Biochemist: The target is bacterial SsrA-binding protein, with this sequence: MSTLNRQARFDYTILETLEAGLVLTGAEVKSIRAGQVSLQDAFVKVRDGEAWLMNCHIAPYSQAADQTYEPTRARKLLLSKKEITSLGHKLATEGLALVPLKIYFTRNRAKVELGLGRGKKKYDKRESIKKRETERETRRKIGKKI

The starting minibinder is: SVMEKYRELLEQAKKEGDKELVKIAEKYIAAGESEEARMDALAIFLDYREKHKMSKELRKALDAAKEELEEAFLQ

Predicted complex (target, then binder):
Amino acid sequence: MSTLNRQARFDYTILETLEAGLVLTGAEVKSIRAGQVSLQDAFVKVRDGEAWLMNCHIAPYSQAADQTYEPTRARKLLLSKKEITSLGHKLATEGLALVPLKIYFTRNRAKVELGLGRGKKKYDKRESIKKRETERETRRKIGKKI
Amino acid sequence: SVMEKYRELLEQAKKEGDKELVKIAEKYIAAGESEEARMDALAIFLDYREKHKMSKELRKALDAAKEELEEAFLQ
Repeated sequence: MSTLNRQARFDYTILETLEAGLVLTGAEVKSIRAGQVSLQDAFVKVRDGEAWLMNCHIAPYSQAADQTYEPTRARKLLLSKKEITSLGHKLATEGLALVPLKIYFTRNRAKVELGLGRGKKKYDKRESIKKRETERETRRKIGKKI
Repeated sequence: SVMEKYRELLEQAKKEGDKELVKIAEKYIAAGESEEARMDALAIFLDYREKHKMSKELRKALDAAKEELEEAFLQ
């Protein structure tokens, strides 16, 4: 079972991907397996030599869960020091973002596929839709094939 | 070892009167060495560090336990 961040590929041009481990409590693992997770607004922050998954929503698993549980708490990503250093540099100097593309399990360990990408401005997405509509109308009016 | 780091953390938490962290450390000492218990411990230690102010000594002990756990889980 995997959970996809469908919005990320709409918002970003993904240049590179890499896999990271994700540090979760046992309750959080259960919530993700039950599909109670959202990646839509999530992103990765590198600070103090550590990579953190921010704004990932994991619902509490049980009604008796700790009342202080925060569904969007920051969660540590497991990456080598070399990987964290390289990503930190790219994020700081190349104007890129690092976002989760999907969460999945391999041999009962939680993994996240991360996408290093360049943001698409809102007008860029609208221009792509507008261009497709304009091309369709032009084809119809002129009768040309593309 | 991971158990050695837990005991060092427990000792420092007792010294500073951090009753909540004492309970956490005792829980994971008692839980044993399963991968599941160790991942749970790592998650809880990281969350505690984010939410609480700590002395330099306590943070050092917590980070030592964290690093030992992370080393075990890196692929």

Structural biologist: All the structures and binding outcomes we discuss are computational predictions, not measurements.

Biochemist: The first variant combines E50M in the binder's helix 3 with A72I in helix 4. How does it fare?

Structural biologist: It is predicted to bind more tightly and becomes the current lead. The binder's E50 forms a salt bridge with target R47 and rests against target W52. Methionine gives up the bridge but keeps the ring contact, which plausibly suits a nonpolar side chain better. Position 72 only grazes target R109 before and after. Since the mutations come together, neither can take sole credit.

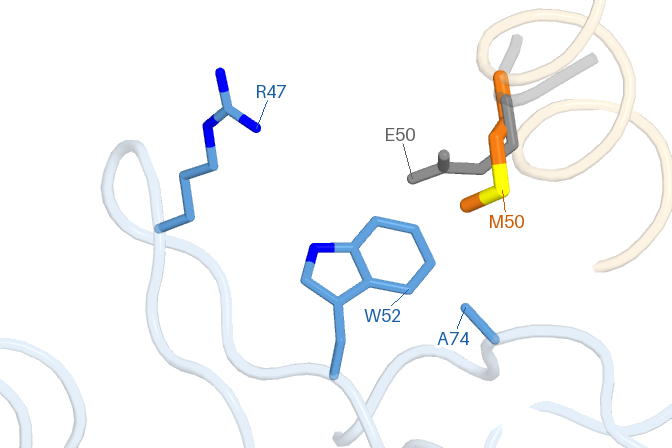
E50M is shown near target R47, W52 and A74, with the old side chain gray, the new one orange and target residues blue. Throughout, dashed lines are the polar contacts of just the one model drawn; the discussion ignores those that don't recur across predictions.

Biochemist: What about D47N with R49K, both in helix 3?

Structural biologist: That pair is computed to be strongly unfavorable. In the current lead, binder D47 brushes target R73, and binder R49 makes a salt bridge with target E50. The variant has no reliable placement on the target, so I can't describe its contacts. Removing a negative charge near R73 or shortening the reach toward E50 might each contribute.

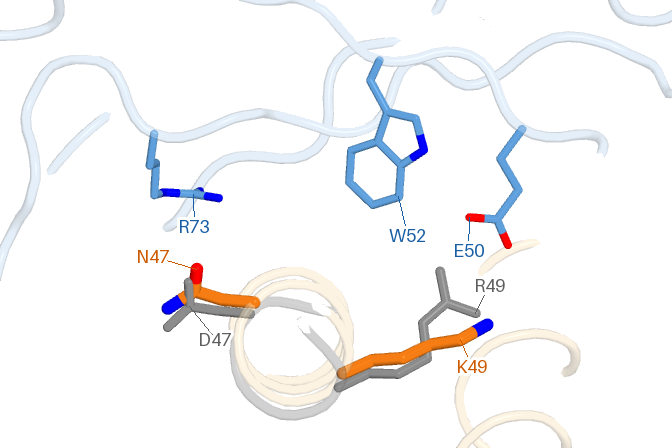
D47N and R49K are shown with target E50, W52 and R73.

Biochemist: And K60A, in helix 4?

Structural biologist: It is predicted to be harmless, with no gain either, so it isn't kept. Neither lysine nor alanine makes lasting contact with the target here, which probably explains the indifference.

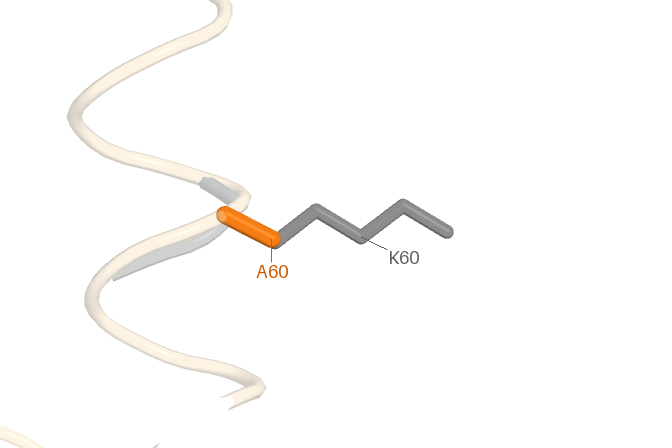
K60A is shown, with no target residue near enough to draw.

Biochemist: Does K23R, in the binder's helix 2, change anything?

Structural biologist: Predicted binding is about the same, and the current lead stands. Both residues are positive, and neither engages the target. A salt bridge appears elsewhere, between binder K51 and target E70, without a clear benefit.

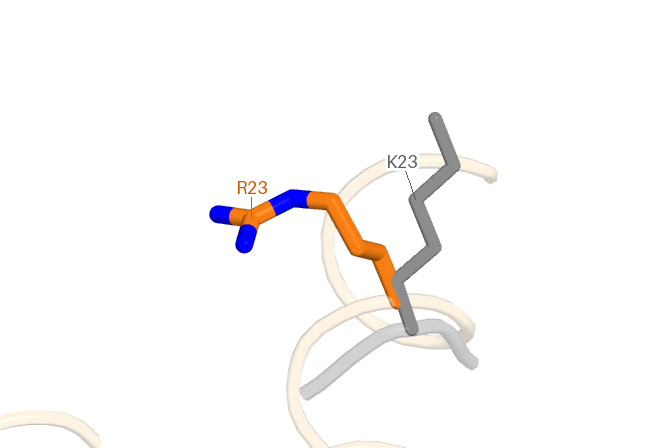
K23R is shown, with no target residue close by.

Biochemist: How do E70Q and L74V do together in helix 4?

Structural biologist: They are predicted to be very harmful. Binder E70 pairs with target K76 and lies against target L78, while binder L74 covers target L78 and L79. The variant loses a charge and shortens a hydrophobic side chain along one face of the helix, and its docking becomes uncertain. This pair alone can't tell us which change matters.

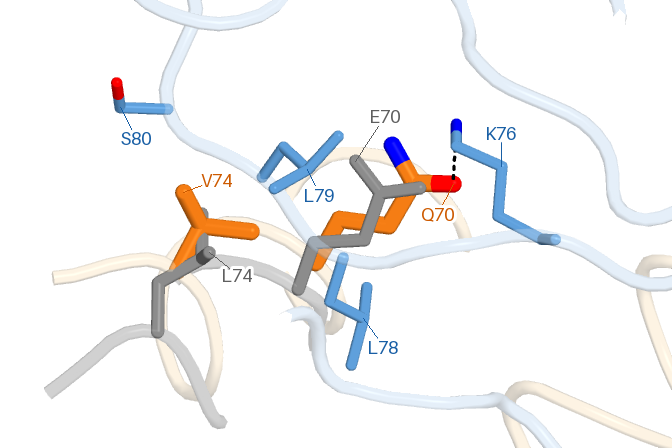
E70Q and L74V are shown with target K76, L78, L79 and S80.

Biochemist: What happens with M39G and A43P in helix 3?

Structural biologist: This variant is predicted to bind far more weakly. Binder M39 normally sits against target V23, and binder A43 against L24 and T25 of the same target loop. No dependable complex emerges after the change. Glycine removes a side chain and makes the backbone flexible, while proline interrupts helical hydrogen bonding, so the helix itself may suffer.

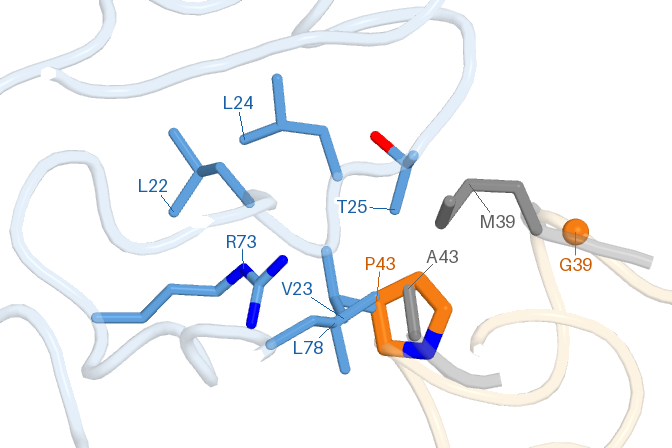
M39G and A43P are shown with target L22, V23, L24, T25, R73 and L78.

Biochemist: Back at binder position 74, what does L74Q do alone?

Structural biologist: It is computed to be neutral and isn't carried forward. Glutamine drops leucine's contacts with target L78 and L79. Binder M39 also leaves target V23, and binder E70 leaves target L78. Meanwhile, binder D47 settles against target R73, and binder K51 pairs with target E70. Those gains may offset the losses, and leucine seems dispensable here.

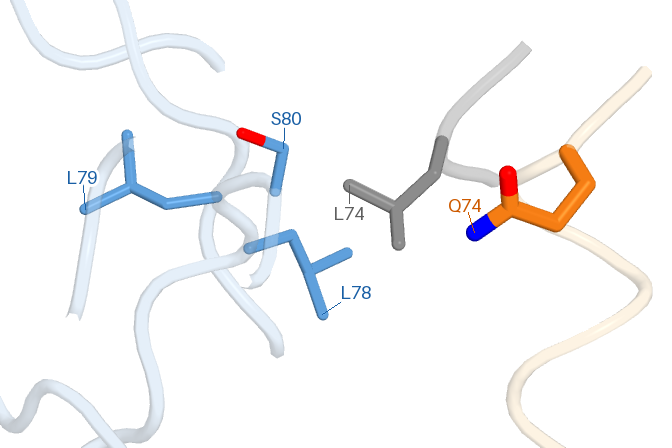
L74Q is shown with target L78, L79 and S80.

Biochemist: And K51M, in helix 3?

Structural biologist: Predicted binding is much weaker, so lysine stays. In the current lead it only skims target T68, and methionine finds no persistent partner. Losing so slight a contact doesn't explain so large an effect.

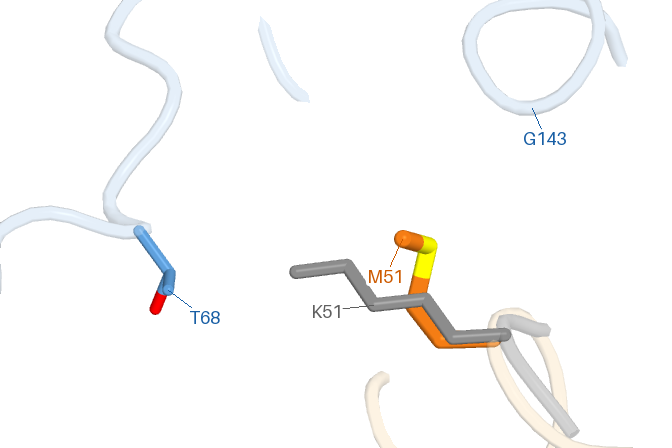
K51M is shown with target T68 and G143.

Biochemist: How about A43Q, also in helix 3?

Structural biologist: It is computed to be unfavorable. Alanine fits against target L24 and T25, whereas glutamine contacts target V23 and hydrogen-bonds to target R73. Binder D40 then loses its hydrogen bond to the backbone of target G26, and binder L46 loses contact with target W52. I infer that the larger side chain disturbs how the helix sits, costing more than its new bond returns.

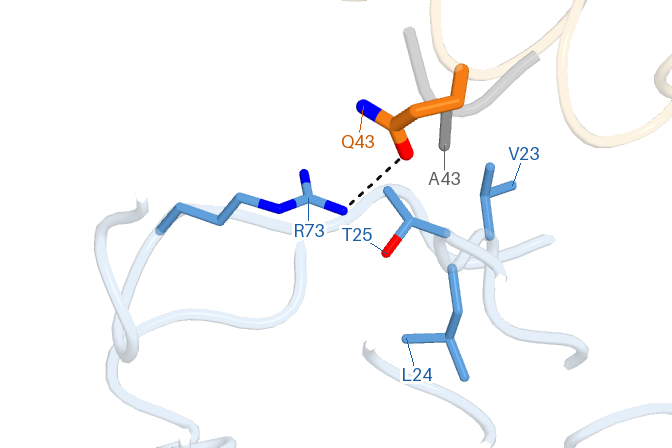
A43Q is shown with target V23, L24, T25 and R73.

Biochemist: What comes of D63E in helix 4?

Structural biologist: It is predicted to be helpful, and the current lead now includes it. Aspartate has no consistent target contact, and glutamate comes near target E50, a like charge, so the contacts don't account for the gain. Glutamate generally favors helices more than aspartate does, which is one possible reason.

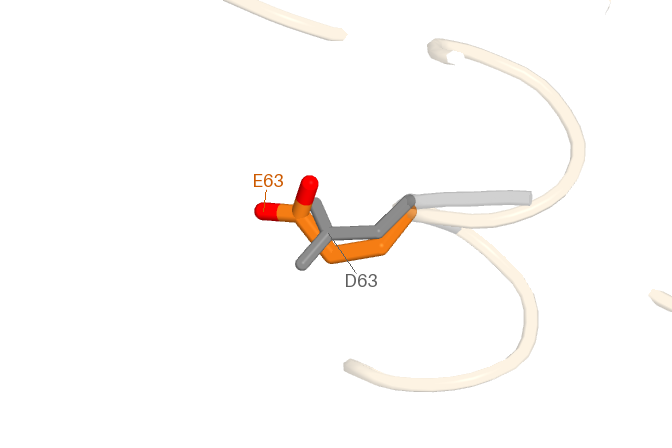
D63E is shown, with no target residue close enough to be drawn.

Biochemist: What does E35R do in helix 3?

Structural biologist: It is computed to be highly unfavorable. Binder E35 forms a salt bridge with target R109, and with arginine the binder has no convincing bound position. Placing a positive charge opposite R109 probably causes repulsion.

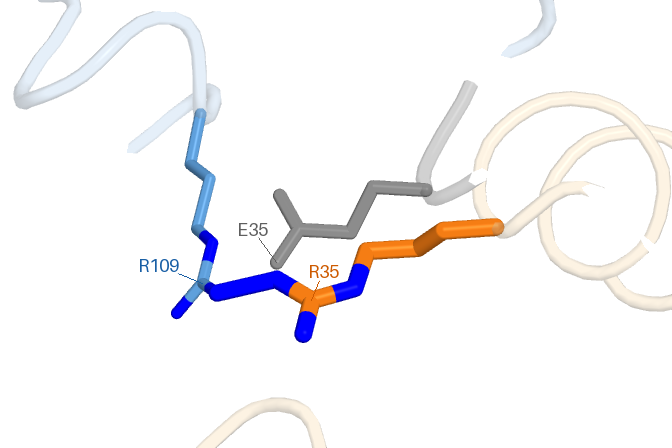
E35R is shown with target R109.

Biochemist: And K66I, in helix 4?

Structural biologist: That variant is predicted to bind much more tightly and takes over as the current lead. Binder K66 bridges to target E50 but also sits near the positive target K76. Isoleucine makes no sustained target contact, so the gain may come from relieving that repulsion or from firming up the binder itself. The explanation is tentative, because binder R49 now approaches K76 too.

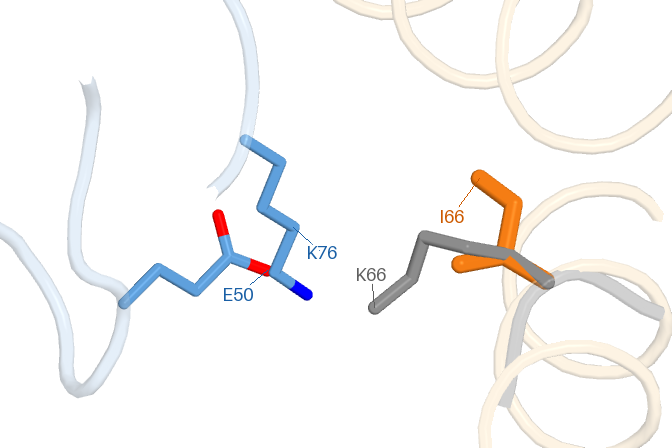
K66I is shown with target E50 and K76.

Biochemist: Returning to binder position 51, how does K51N fare?

Structural biologist: It is predicted to be harmless, though not enough of an advance to keep. In this lead, lysine forms a salt bridge with target E70, while asparagine stays clear of the target. The bridge therefore looks optional. A polar residue may suit this position better than methionine, although the two are tested in different leads.

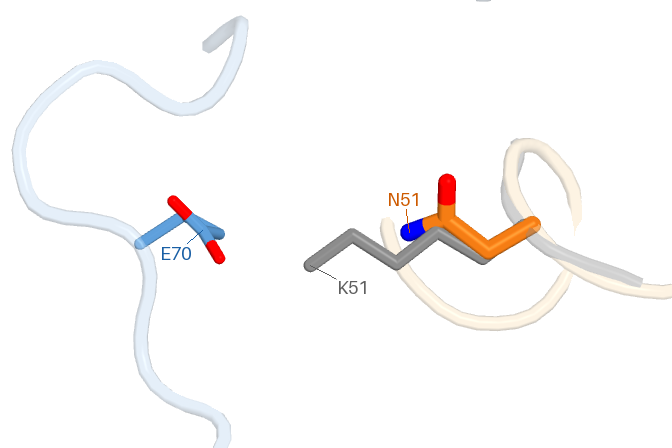
K51N is shown with target E70.

Biochemist: What about E35Q together with M50A, both in helix 3?

Structural biologist: Together they are predicted to be severely harmful. The salt bridge from binder position 35 to target R109 dwindles to a glancing contact. Binder M50 lies against target W52 and A74, and alanine reaches neither. Losing that nonpolar cover could be costly, but this variant doesn't separate the two effects.

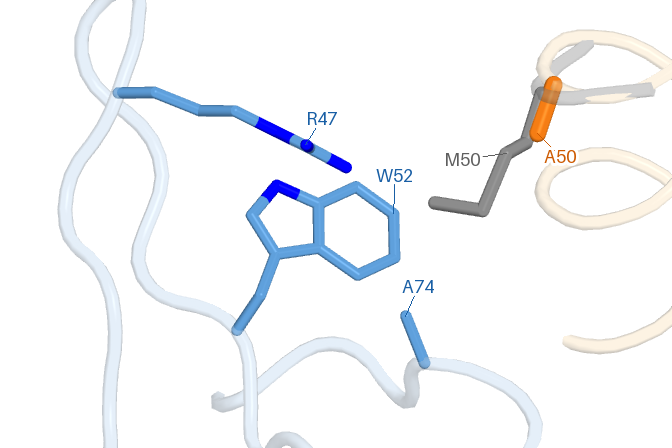
M50A is shown with target R47, W52 and A74.

Biochemist: How does the binder's E70Q do by itself?

Structural biologist: It is computed to be neutral, so glutamate stays. Glutamine replaces the salt bridge to target K76 with a hydrogen bond and still leans against that lysine, though no longer against target L78. A neutral polar partner seems sufficient. That casts suspicion on L74V, or on the combination, in the earlier pair, but the lead has changed since then.

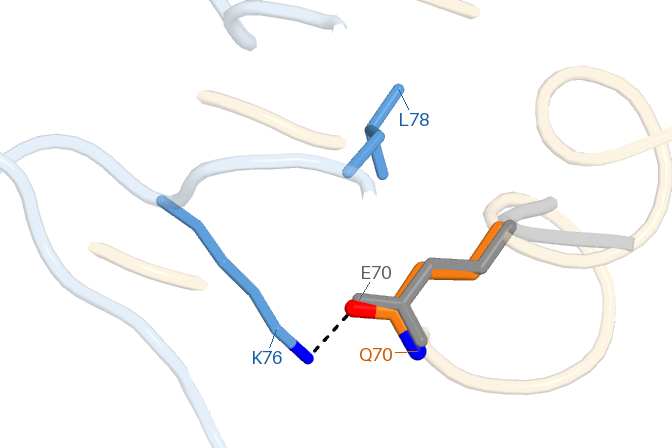
E70Q is shown with target K76 and L78.

Biochemist: And D40E in helix 3 with F73L in helix 4?

Structural biologist: Predicted binding hardly changes, and neither mutation is adopted. Binder E40 preserves aspartate's hydrogen bond to the backbone of target G26 and adds contact with target T25. Binder F73 rests against target R109, whereas L73 hydrogen-bonds to it through the backbone. Both positions keep their partners, which may be why the pair is tolerated.

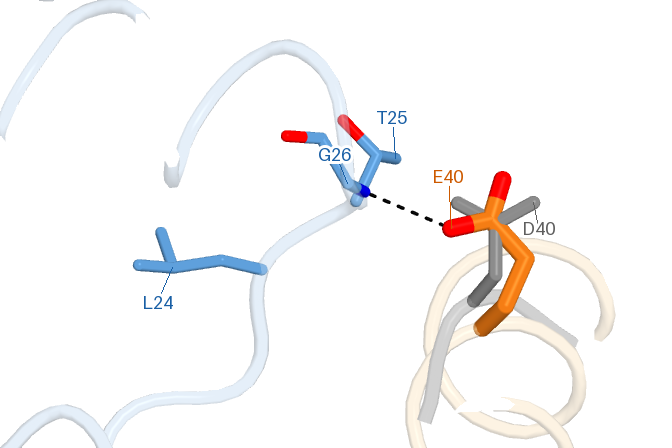
D40E is shown with target L24, T25 and G26.

Biochemist: What does E35T do to the current lead?

Structural biologist: It is predicted to be harmless, and the lead is unchanged. Threonine gives up the salt bridge with target R109 and gains nothing in its place. The bridge appears expendable, which points toward M50A as the likelier problem in the E35Q pair.

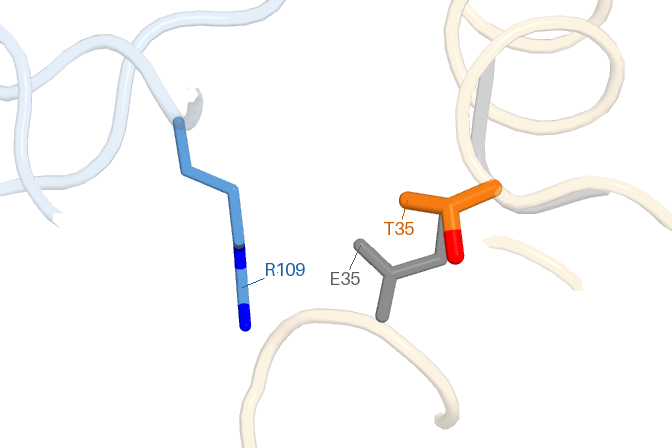
E35T is shown with target R109.

Biochemist: And E35W at the same position?

Structural biologist: It is computed to be neutral as well, and isn't retained. Tryptophan lies against target N108 instead of pairing with R109, and binder F73 loses its contact with R109. Both small and bulky uncharged residues seem acceptable, suggesting that arginine's trouble is its charge.

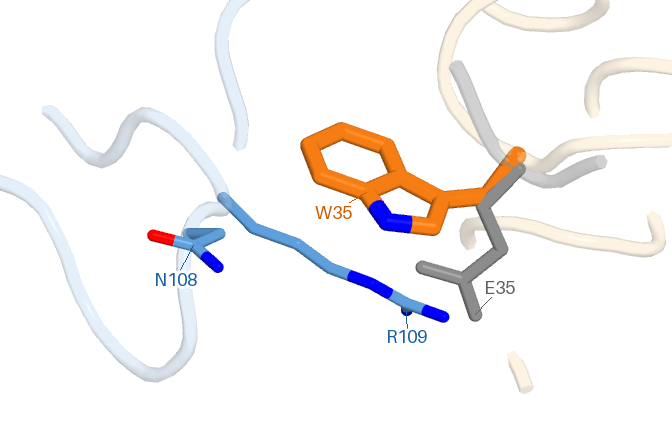
E35W is shown with target N108 and R109.

Biochemist: What about R49K alone, in helix 3?

Structural biologist: It is predicted to bind more weakly, so arginine stays. Binder R49 forms a salt bridge with target E50 despite lying near target K76. Lysine keeps the charge but holds no contact. Arginine's longer reach and broad guanidinium group probably matter, which may also explain part of the loss seen alongside D47N.

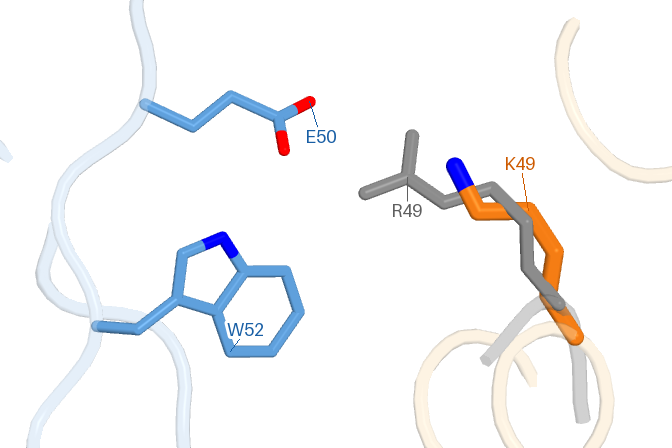
R49K is shown with target E50 and W52.

Biochemist: Which design is best overall?

Structural biologist: The one carrying E50M, A72I, D63E and K66I. It is predicted to bind far more tightly than the starting design, with a confidently modelled interface. Its sequence is: SVMEKYRELLEQAKKEGDKELVKIAEKYIAAGESEEARMDALAIFLDYRMKHKMSKELRKALEAAIEELEEIFLQ

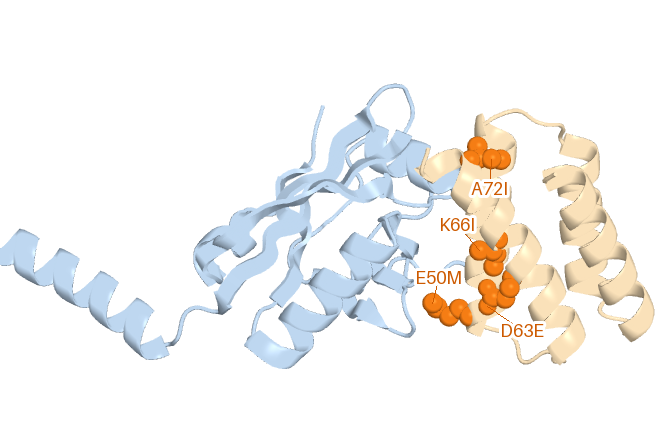
The whole final complex is shown with the target pale blue, the binder pale orange and the side chains that differ from the start as orange spheres.

Biochemist: So what does this target want from a binder?

Structural biologist: The predictions favor an intact helix 3 with a nonpolar face: binder M39, L42 and L46 against target V23, a small A43 against target L24 and T25, and L46 and M50 against target W52. Around that face, they favor arginine at binder position 49 to reach target E50, while an acid at position 40 hydrogen-bonds to the backbone of target G26.

On helix 4, they favor glutamate at 63, isoleucine over lysine at 66, and glutamate or glutamine at 70 facing target K76. Binder L74 covers target L78 and L79, though glutamine is tolerated there. The salt bridges from binder positions 35 and 51 each look optional.

The changes to avoid in the binder are arginine at 35, glutamine at 43, lysine at 49 and methionine at 51. On the less certain evidence of paired mutations, the predictions also disfavor glycine and proline within helix 3, alanine at 50 and valine at 74.